How can an antibody grip a surface that mixes exposed hydrophobic side chains with charged ones? The hydrophobic groups need cover, while any charge that loses its water needs a partner in return. This is the problem posed by a site on ribonuclease P protein component 2 from Candidatus Nanohaloarchaea. All structures and binding effects described here come from calculation, and none has been measured.

Target sequence: MKRKIPAERKSQRYIKFKIHSNTDHSLSDIVEEFWSAVHSYMGSKDASQAEPWLIANKFSRQNQEGVIRVNRDFEDDLRTSLILIDKVQGEDAFLSTQDVSGTLRKLD

Starting antibody Fv: VH: EVQLQESGPGLVKPGGSLSLSCAASGFTIDDNDMSWVRQTPERGLEWVAYISRGKNKTYAPSTVKGRFTVSRDNAKNTLYLQMNSLTSEDTAVYYCAASDTEDTPALHYWGQGTLVTVSS VL: DIQMTQSPASLSASVGDRVTITCRASENVFNYLAWYQQKPGKSPKLLVYNRGKLAEGVPSRFSGSGSGTDFSLTISSLQPEDFATYYCQHYLDFPFTFGSGTKLEIK

Predicted starting complex, target first:
């Protein structure tokens, strides 16, 4: 069996986050910090299983908000990884979770 | 079946204006990020307009900013591109395109393209 | 703006060959990269997105690889229907720019 329902329905979580910093950051600025934080907290094995993905087309530079997709079982690990971010491009920053959903549409 | 169909070809003089339309079927344009992409032999493919689903946030690159305006009419399920102050550099095939509603802005669906010629 | 440089500009190969087309970004685009196929007189078709994920219905002989600034599209066993021009595209930040294309001709 390739797919388990309902235990693996969607199998994904979408986490909406906000960047709090004195500077408005681009997606490029945050992507490197995101990957560093994920690998620092989870390690390479868990990060590979979590399959985290920062969704480029849902990033808003104006609102300083974005969306990350992660495998459902790693939602808490991902949220913890985001807490580790304390700088973006050398500027003090932190990320807060705004909302979490099983579908991307609900985070519009 | 998803289909995108651009309005027919257009011929316009330099300095003129043209409005392109793109009728969508098989999906709702309000639920999808929509784009216009143009193509010429000299410059290849160029993303020239973007409109987000639901929020109508738009983008236009510097090459066309202020001259091109993207909009949609959800009741007609139709995307529009208003092109003003046209020059010969705007001669191209124009494609209507849609991104999947998932997690990528990659262009999953493309129209057939329509030729816009700017010539005296 | 991030520039995408494709090579080679054109390529001839025989049915059954393994073909690799490359794409270089002027800045790190991580894995935010897609590949498109365009046949003469047709609109582009998405082949690969997020660097290595195949779009629905795309044959498994196509694969994407690389990351950061250097990317490749590989066709493991060239078929007659693979005659086309191939484009890479990044979508890290606006504007989402395309490479200039690689025309694949089949002998």
């Amino acid at each position: 069996m390739k797919r388990k329902i309902p235990a693996e329905r969607k199998s994904q979580r979408y986490i909406k986050f906000k960047i709090h910093s004195n500077t408005d950051h681009s997606l490029s600025d945050i992507v490197e910090e995101f990957w560093s934080a994920v690998h620092s907290y989870m390690g390479s094995k868990d990060a590979s299983q979590a399959e985290p993905w920062l969704i480029a087309n849902k990033f808003s530079r104006q609102n300083q908000e974005g969306v990350i997709r992660v495998n459902r079982d790693f939602e808490d690990d991902l949220r913890t990884s985001l807490i580790l971010i304390d700088k973006v491009q050398g500027e003090d920053a932190f990320l807060s979770t705004q909302d979490v959903s099983g579908t991307l549409r609900k985070l519009d | 079946e998803v289909q995108l169909q651009e309005s027919g070809p257009g011929l316009v003089k330099p300095g003129g204006s043209l409005s392109l339309s793109c009728a969508a079927s098989g999906f709702t344009i309000d639920d999808n990020d929509m784009s216009w992409v143009r193509q010429t032999p000299e410059r290849g493919l160029e993303w020239v307009a973007y409109i987000s689903r639901g929020k109508n946030k738009t983008y236009a690159p510097s090459t066309v900013k202020g001259r091109f305006t993207v909009s949609r009419d959800n009741a007609k399920n139709t995307l529009y591109l208003q092109m003003n102050s046209l020059t010969s550099e705007d001669t191209a095939v124009y494609y209507c395109a849609a991104s999947d509603t998932e997690d990528t802005p990659a262009l999953h669906y493309w129209g057939q393209g329509t030729l816009v010629t700017v010539s005296s | 703006d991030i520039q995408m440089t494709q090579s080679p500009a054109s390529l001839s190969a025989s049915v059954g060959d393994r073909v690799t087309i490359t794409c270089r970004a002027s800045e790190n685009v991580f894995n935010y990269l897609a590949w498109y196929q365009q046949k003469p007189g047709k609109s582009p078709k998405l082949l690969v997105y997020n660097r290595g994920k195949l779009a629905e219905g795309v044959p498994s002989r196509f694969s994407g690889s690389g990351s950061g600034t250097d990317f490749s599209l590989t066709i493991s066993s060239l078929q007659p229907e693979d005659f086309a021009t191939y484009y890479c595209q990044h979508y890290l930040d606006f504007p989402f720019t395309f490479g200039s294309g690689t025309k694949l001709e089949i002998k």

Numbering is sequential along each chain. Antibody residues are marked HC (heavy chain) or LC (light chain), and unmarked residues belong to the target. At the start, the HC faces Lys58, Arg69, Arg105 and Asp108, while the LC lies against Leu27, Val31 and Trp53. Each design is built on the best one so far, the incumbent, and compared with it.

## Design 1

What does HC D103Q + LC L92H do? The pair is predicted to be very harmful, and no reliable pose emerges. In the incumbent, HC Asp103 in CDR-H3 forms a salt bridge with Arg69, packs against Trp53 and Ile55, and makes a backbone hydrogen bond with Trp53. LC Leu92 in CDR-L3 rests on Leu27. Glutamine removes the charge and histidine makes a hydrophobic contact more polar, so either could be responsible.

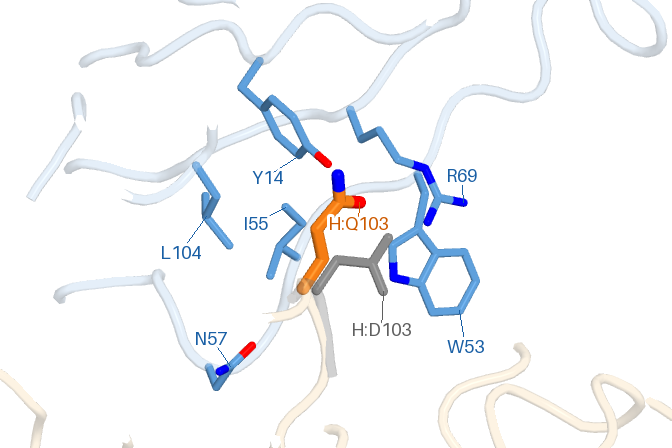
HC D103Q, laid onto the incumbent's pose near Trp53, Ile55 and Arg69, with the old side chain gray, the new one orange and target residues blue. Each close-up shows one of several predicted models, with close polar atoms joined by dashes; a bond that most other predictions lack is treated as absent in the text.

## Design 2

How does HC D31N + LC N50S fare? It is strongly disfavored by the calculation, which cannot place the antibody with confidence. HC Asp31 in CDR-H1 pairs with Arg105, and asparagine keeps its shape but lacks its charge. LC Asn50 in CDR-L2 lies against Trp53, which the smaller serine may not reach.

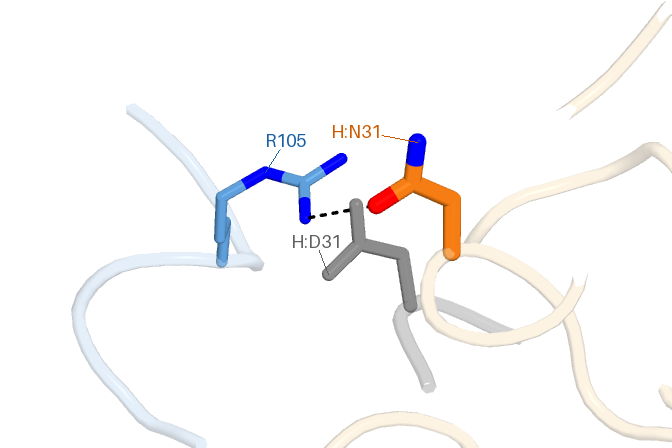
HC D31N beside Arg105.

## Design 3

What follows from HC D103M + LC F30T? These substitutions are predicted to be severely damaging, leaving the pose uncertain. Methionine could still pack against Ile55 but offers Arg69 no countercharge. In CDR-L1, threonine has much less surface than LC Phe30 for covering Val31 and Glu32 on a target helix.

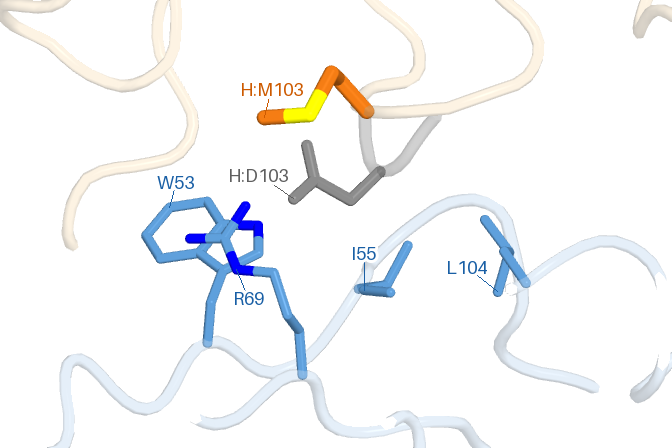
HC D103M, laid onto the incumbent's pose near Trp53, Ile55 and Arg69.

## Design 4

How does HC K57Q + LC Y32F compare? It is computed to be unfavorable. LC Tyr32 in CDR-L1 packs against Val31, Trp53 and Ala56 and hydrogen-bonds to the Leu54 backbone. Phenylalanine, in a shifted pose, packs against Trp53, Leu54 and Ala56 but loses both the bond and Val31. HC position 57 only grazes the target before and after, so the missing hydroxyl is the likelier cause.

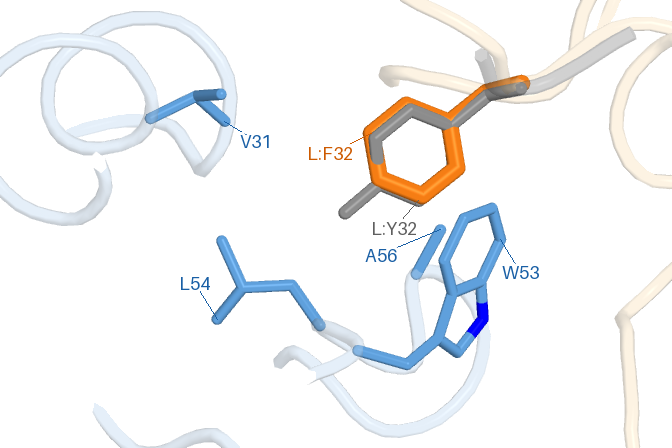
LC Y32F among Val31, Trp53, Leu54 and Ala56.

## Design 5

What happens with HC R53Q + HC D103K? The calculation heavily disfavors it and finds no dependable pose. HC Arg53 in CDR-H2 sits near the like-charged Lys58 but forms a salt bridge with Asp108. Glutamine gives up the attraction along with the repulsion. Lysine at HC 103 would also aim a positive charge at Arg69, probably turning a bridge into a repulsion.

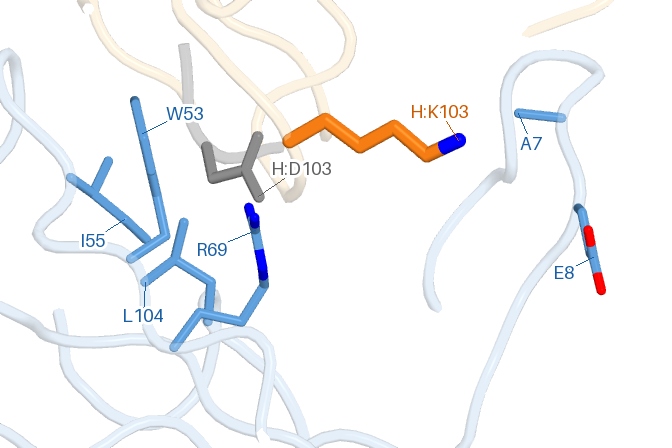
HC D103K near Trp53, Ile55 and Arg69.

## Design 6

What is the effect of HC K55L + HC T104L? It is predicted to be tolerated, with no real gain, so the incumbent stays. HC Lys55 and HC Thr104 only brush Asp108 and Asn57, respectively, and neither leucine finds a lasting contact. As the pose shifts, HC Arg53 gains packing against Arg105 while HC Asp103 loses its backbone bond with Trp53, changes that may offset each other.

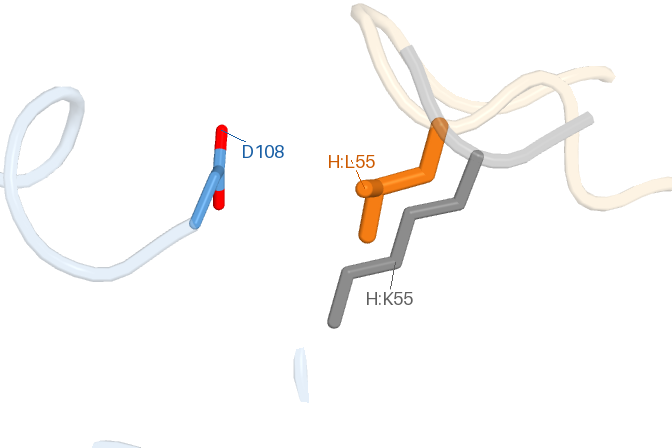
HC K55L near Asp108.

## Design 7

Where does HC Y50D + LC D93W lead? The combination is computed to be highly unfavorable, with no trustworthy pose. HC Tyr50 makes only glancing contact with Asn57, as LC Asp93 does with Ser26, Leu27 and Ser28. Such light contacts do not explain the result. Losing a ring that supports the loops, or adding a bulky one beside the target, might.

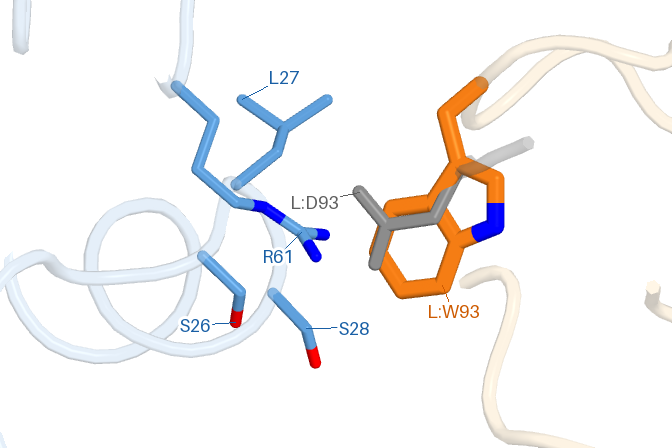
LC D93W near Ser26, Leu27, Ser28 and Arg61.

## Design 8

What comes of HC P105V + LC F30M? A very harmful effect is predicted, and the complex cannot be modelled reliably. HC Pro105 packs against Asn57 and probably helps fix the shape of CDR-H3, a restraint that valine lacks. Methionine keeps LC 30 hydrophobic but replaces the flat ring over Val31 and Glu32 with a flexible chain.

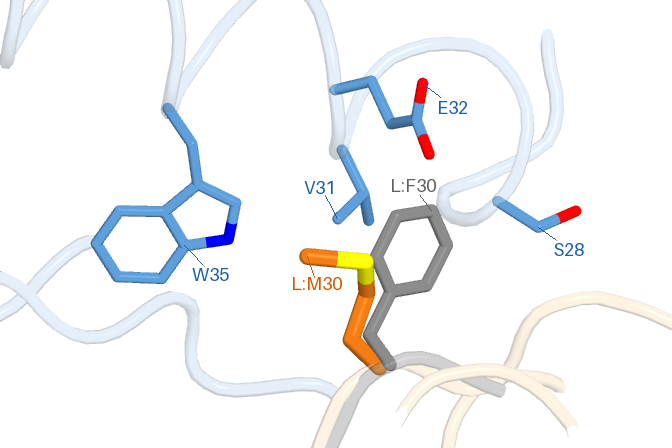
LC F30M beside Ser28, Val31, Glu32 and Trp35.

## Design 9

What does HC D103E + LC D93E bring? It is predicted to be highly advantageous and becomes the incumbent. Both acids grow by a methylene group, and the pose shifts. HC Glu103 keeps the Arg69 salt bridge, the Ile55 packing and the backbone bond with Trp53. Its packing moves from Trp53 to Tyr14, on a target strand, and it also hydrogen-bonds to that tyrosine.

LC Glu93 merely skims Ser28, so HC Glu103 is the likelier source of the gain, although it is not tested alone. Unlike glutamine, methionine or lysine, it offers extra reach together with a negative charge.

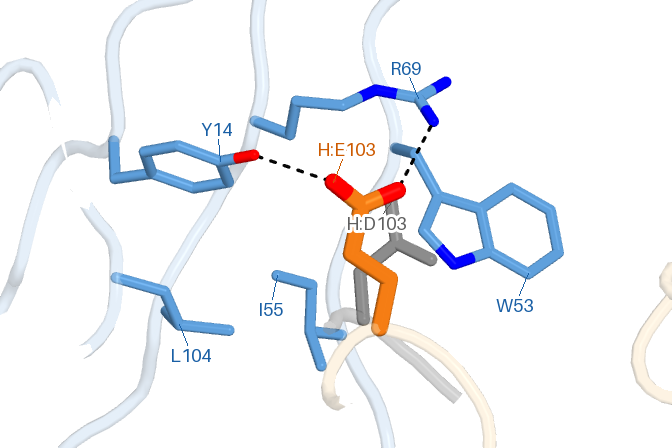
HC D103E among Tyr14, Trp53, Ile55, Arg69 and Leu104.

## Design 10

How does HC E102D + LC F94P turn out? The calculation favors it, and both substitutions are carried forward. HC Glu102 in CDR-H3 forms a salt bridge with Arg105. The shorter aspartate pairs with Lys58 instead and packs against Lys58 and Leu104, keeping the backbone hydrogen bond with Asn57. Elsewhere, HC Lys55 settles against Asp108 and HC Glu103 loses its backbone bond with Trp53. A snugger fit at HC 102 may explain the gain. LC 94 has no persistent target contact in either form, though proline could act through the shape of CDR-L3.

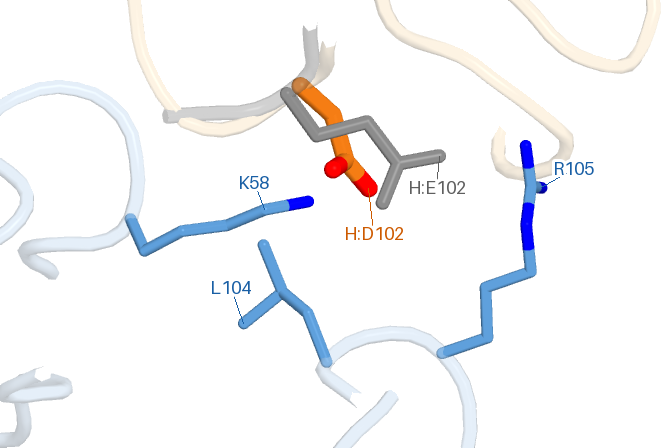
HC E102D near Lys58, Leu104 and Arg105.

## Design 11

What results from HC F27V + HC N32R + HC R53I + LC F30V? The set is predicted to be badly damaging. HC Ile53 loses the arginine's Asp108 salt bridge and Arg105 packing, and HC Asp31 also loses its hold on Arg105. LC Val30 still covers Ser28 and Val31 but no longer Glu32. Neither HC Val27 nor HC Arg32 engages the target steadily. New packing of LC Tyr32 against Leu27 apparently cannot make up for these losses.

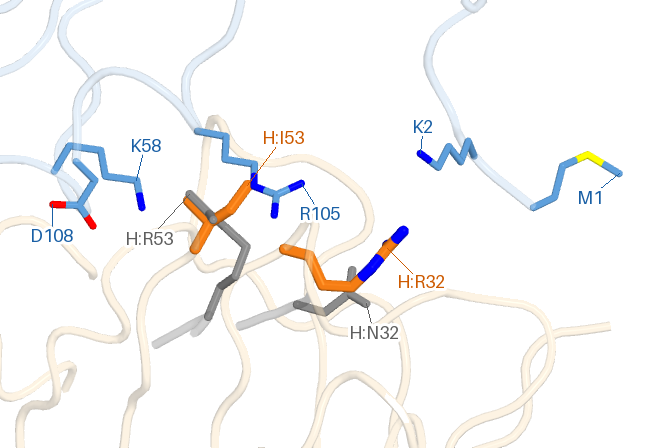
HC R53I + HC N32R, shown with Met1, Lys2, Lys58, Arg105 and Asp108.

## Design 12

What changes with HC D31L + LC L92V? The outcome is computed to be very unfavorable. In the incumbent, HC Asp31 holds Arg105 through a salt bridge, a backbone hydrogen bond and packing, whereas leucine hardly reaches it. The shorter LC Val92 likewise keeps only faint contact with Leu27. Each chain loses a foothold, and the costs cannot be separated.

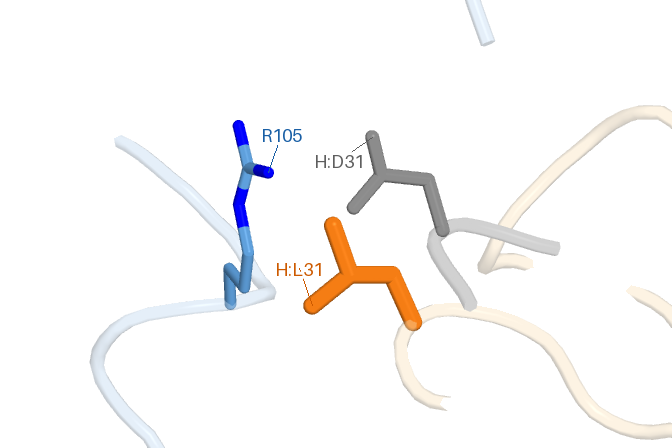
HC D31L beside Arg105.

## Design 13

What is the verdict on HC R53S + LC Y32F? The pair is predicted to be seriously harmful. HC Ser53 loses the Asp108 bridge and Arg105 packing. HC Asp30 picks up a salt bridge and backbone bond with Arg105, but HC Asp31 loses its own backbone bond and packing there. As in design 4, LC Phe32 gives up Val31 and the hydrogen bond to Leu54, which strengthens the case for tyrosine.

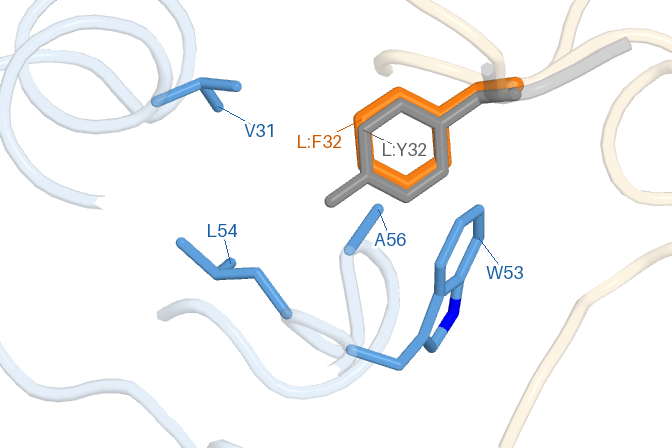
LC Y32F with Val31, Trp53, Leu54 and Ala56.

## Design 14

How does HC D100E + LC N31G + LC Y91L + LC L92F perform? It is predicted to be helpful and replaces the incumbent. LC Phe92 packs against Ser28 as well as Leu27, while LC Gly31 gives up most of the asparagine's contact with Trp53. LC 91 only brushes Ala56 in either form, and HC 100 has no stable target contact.

Nearby, HC Asp102 adds a salt bridge with Arg105, HC Glu103 packs against Leu104, and LC Tyr32 packs against Leu54. HC Asp31 and HC Lys55 lose their packing against Arg105 and Asp108, respectively. Broader coverage by the new ring is a plausible contributor, but no substitution can be credited alone.

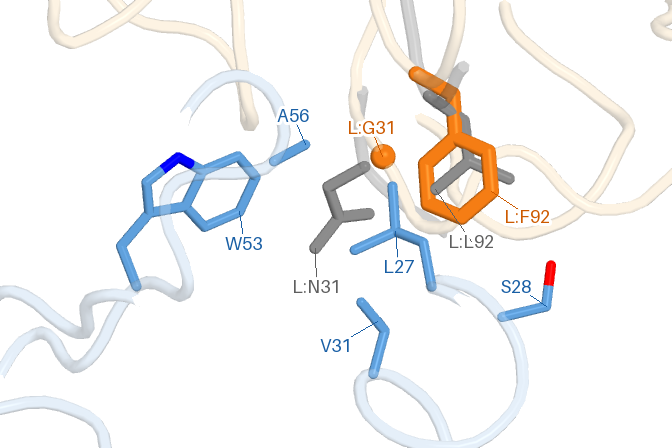
LC L92F + LC N31G, shown with Leu27, Ser28, Val31, Trp53 and Ala56.

## Design 15

What do HC D31V + HC D102H + HC P105K + HC Y109W produce? They are strongly disfavored by the calculation, and no clear pose is found. Valine and histidine remove acids that pair with Arg105 and, for HC Asp102, with Lys58 too. Lysine replaces the proline against Asn57, bringing positive charge toward an already basic patch. HC Tyr109 scarcely meets Lys2, so contacts say little about the tryptophan.

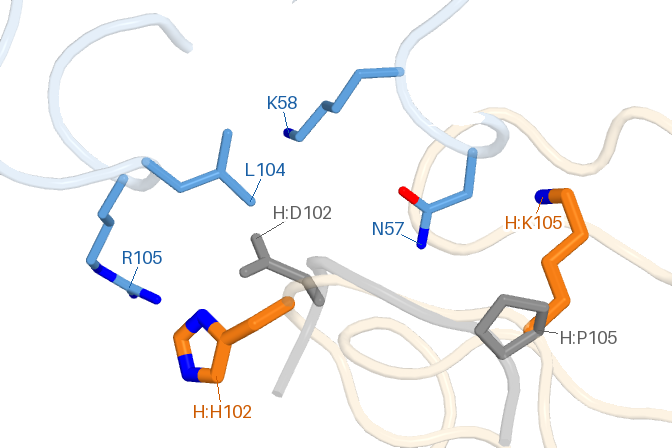
HC D102H + HC P105K near Asn57, Lys58, Leu104 and Arg105.

## What the predictions favor

Design 14 is the best overall, with a confidently modelled interface and predicted binding far better than the start. It carries HC D100E + HC E102D + HC D103E + LC N31G + LC Y91L + LC L92F + LC D93E + LC F94P.

Final antibody Fv: VH: EVQLQESGPGLVKPGGSLSLSCAASGFTIDDNDMSWVRQTPERGLEWVAYISRGKNKTYAPSTVKGRFTVSRDNAKNTLYLQMNSLTSEDTAVYYCAASETDETPALHYWGQGTLVTVSS VL: DIQMTQSPASLSASVGDRVTITCRASENVFGYLAWYQQKPGKSPKLLVYNRGKLAEGVPSRFSGSGSGTDFSLTISSLQPEDFATYYCQHLFEPPFTFGSGTKLEIK

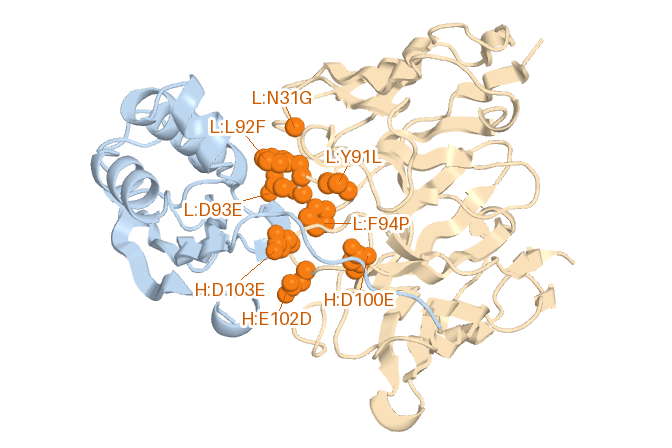
The final complex, with the target pale blue, the antibody pale orange and side chains that differ from the start as orange spheres.

On the HC, the predictions favor acids matched in length to their basic partners: HC Asp31 for Arg105, HC Asp102 for Lys58 and Arg105, and HC Glu103 for Arg69 and Tyr14. They also favor keeping HC Arg53 opposite Asp108, despite the like charges nearby, and HC Pro105 against Asn57.

On the LC, they favor aromatic cover: LC Phe30 over Ser28, Val31 and Glu32, LC Phe92 over Leu27 and Ser28, and LC Tyr32 against Trp53 with its hydroxyl reaching the Leu54 backbone. LC Asn50 and LC Arg51 add packing around Trp53, and LC Glu93 rests on Leu27.

Because substitutions always come in groups, these preferences are inferences. The changes to avoid, by these predictions, are neutralizing or reversing the interface acids, replacing HC Arg53 or HC Pro105, removing the LC Tyr32 hydroxyl, and shrinking the side chains at LC 30 and LC 92.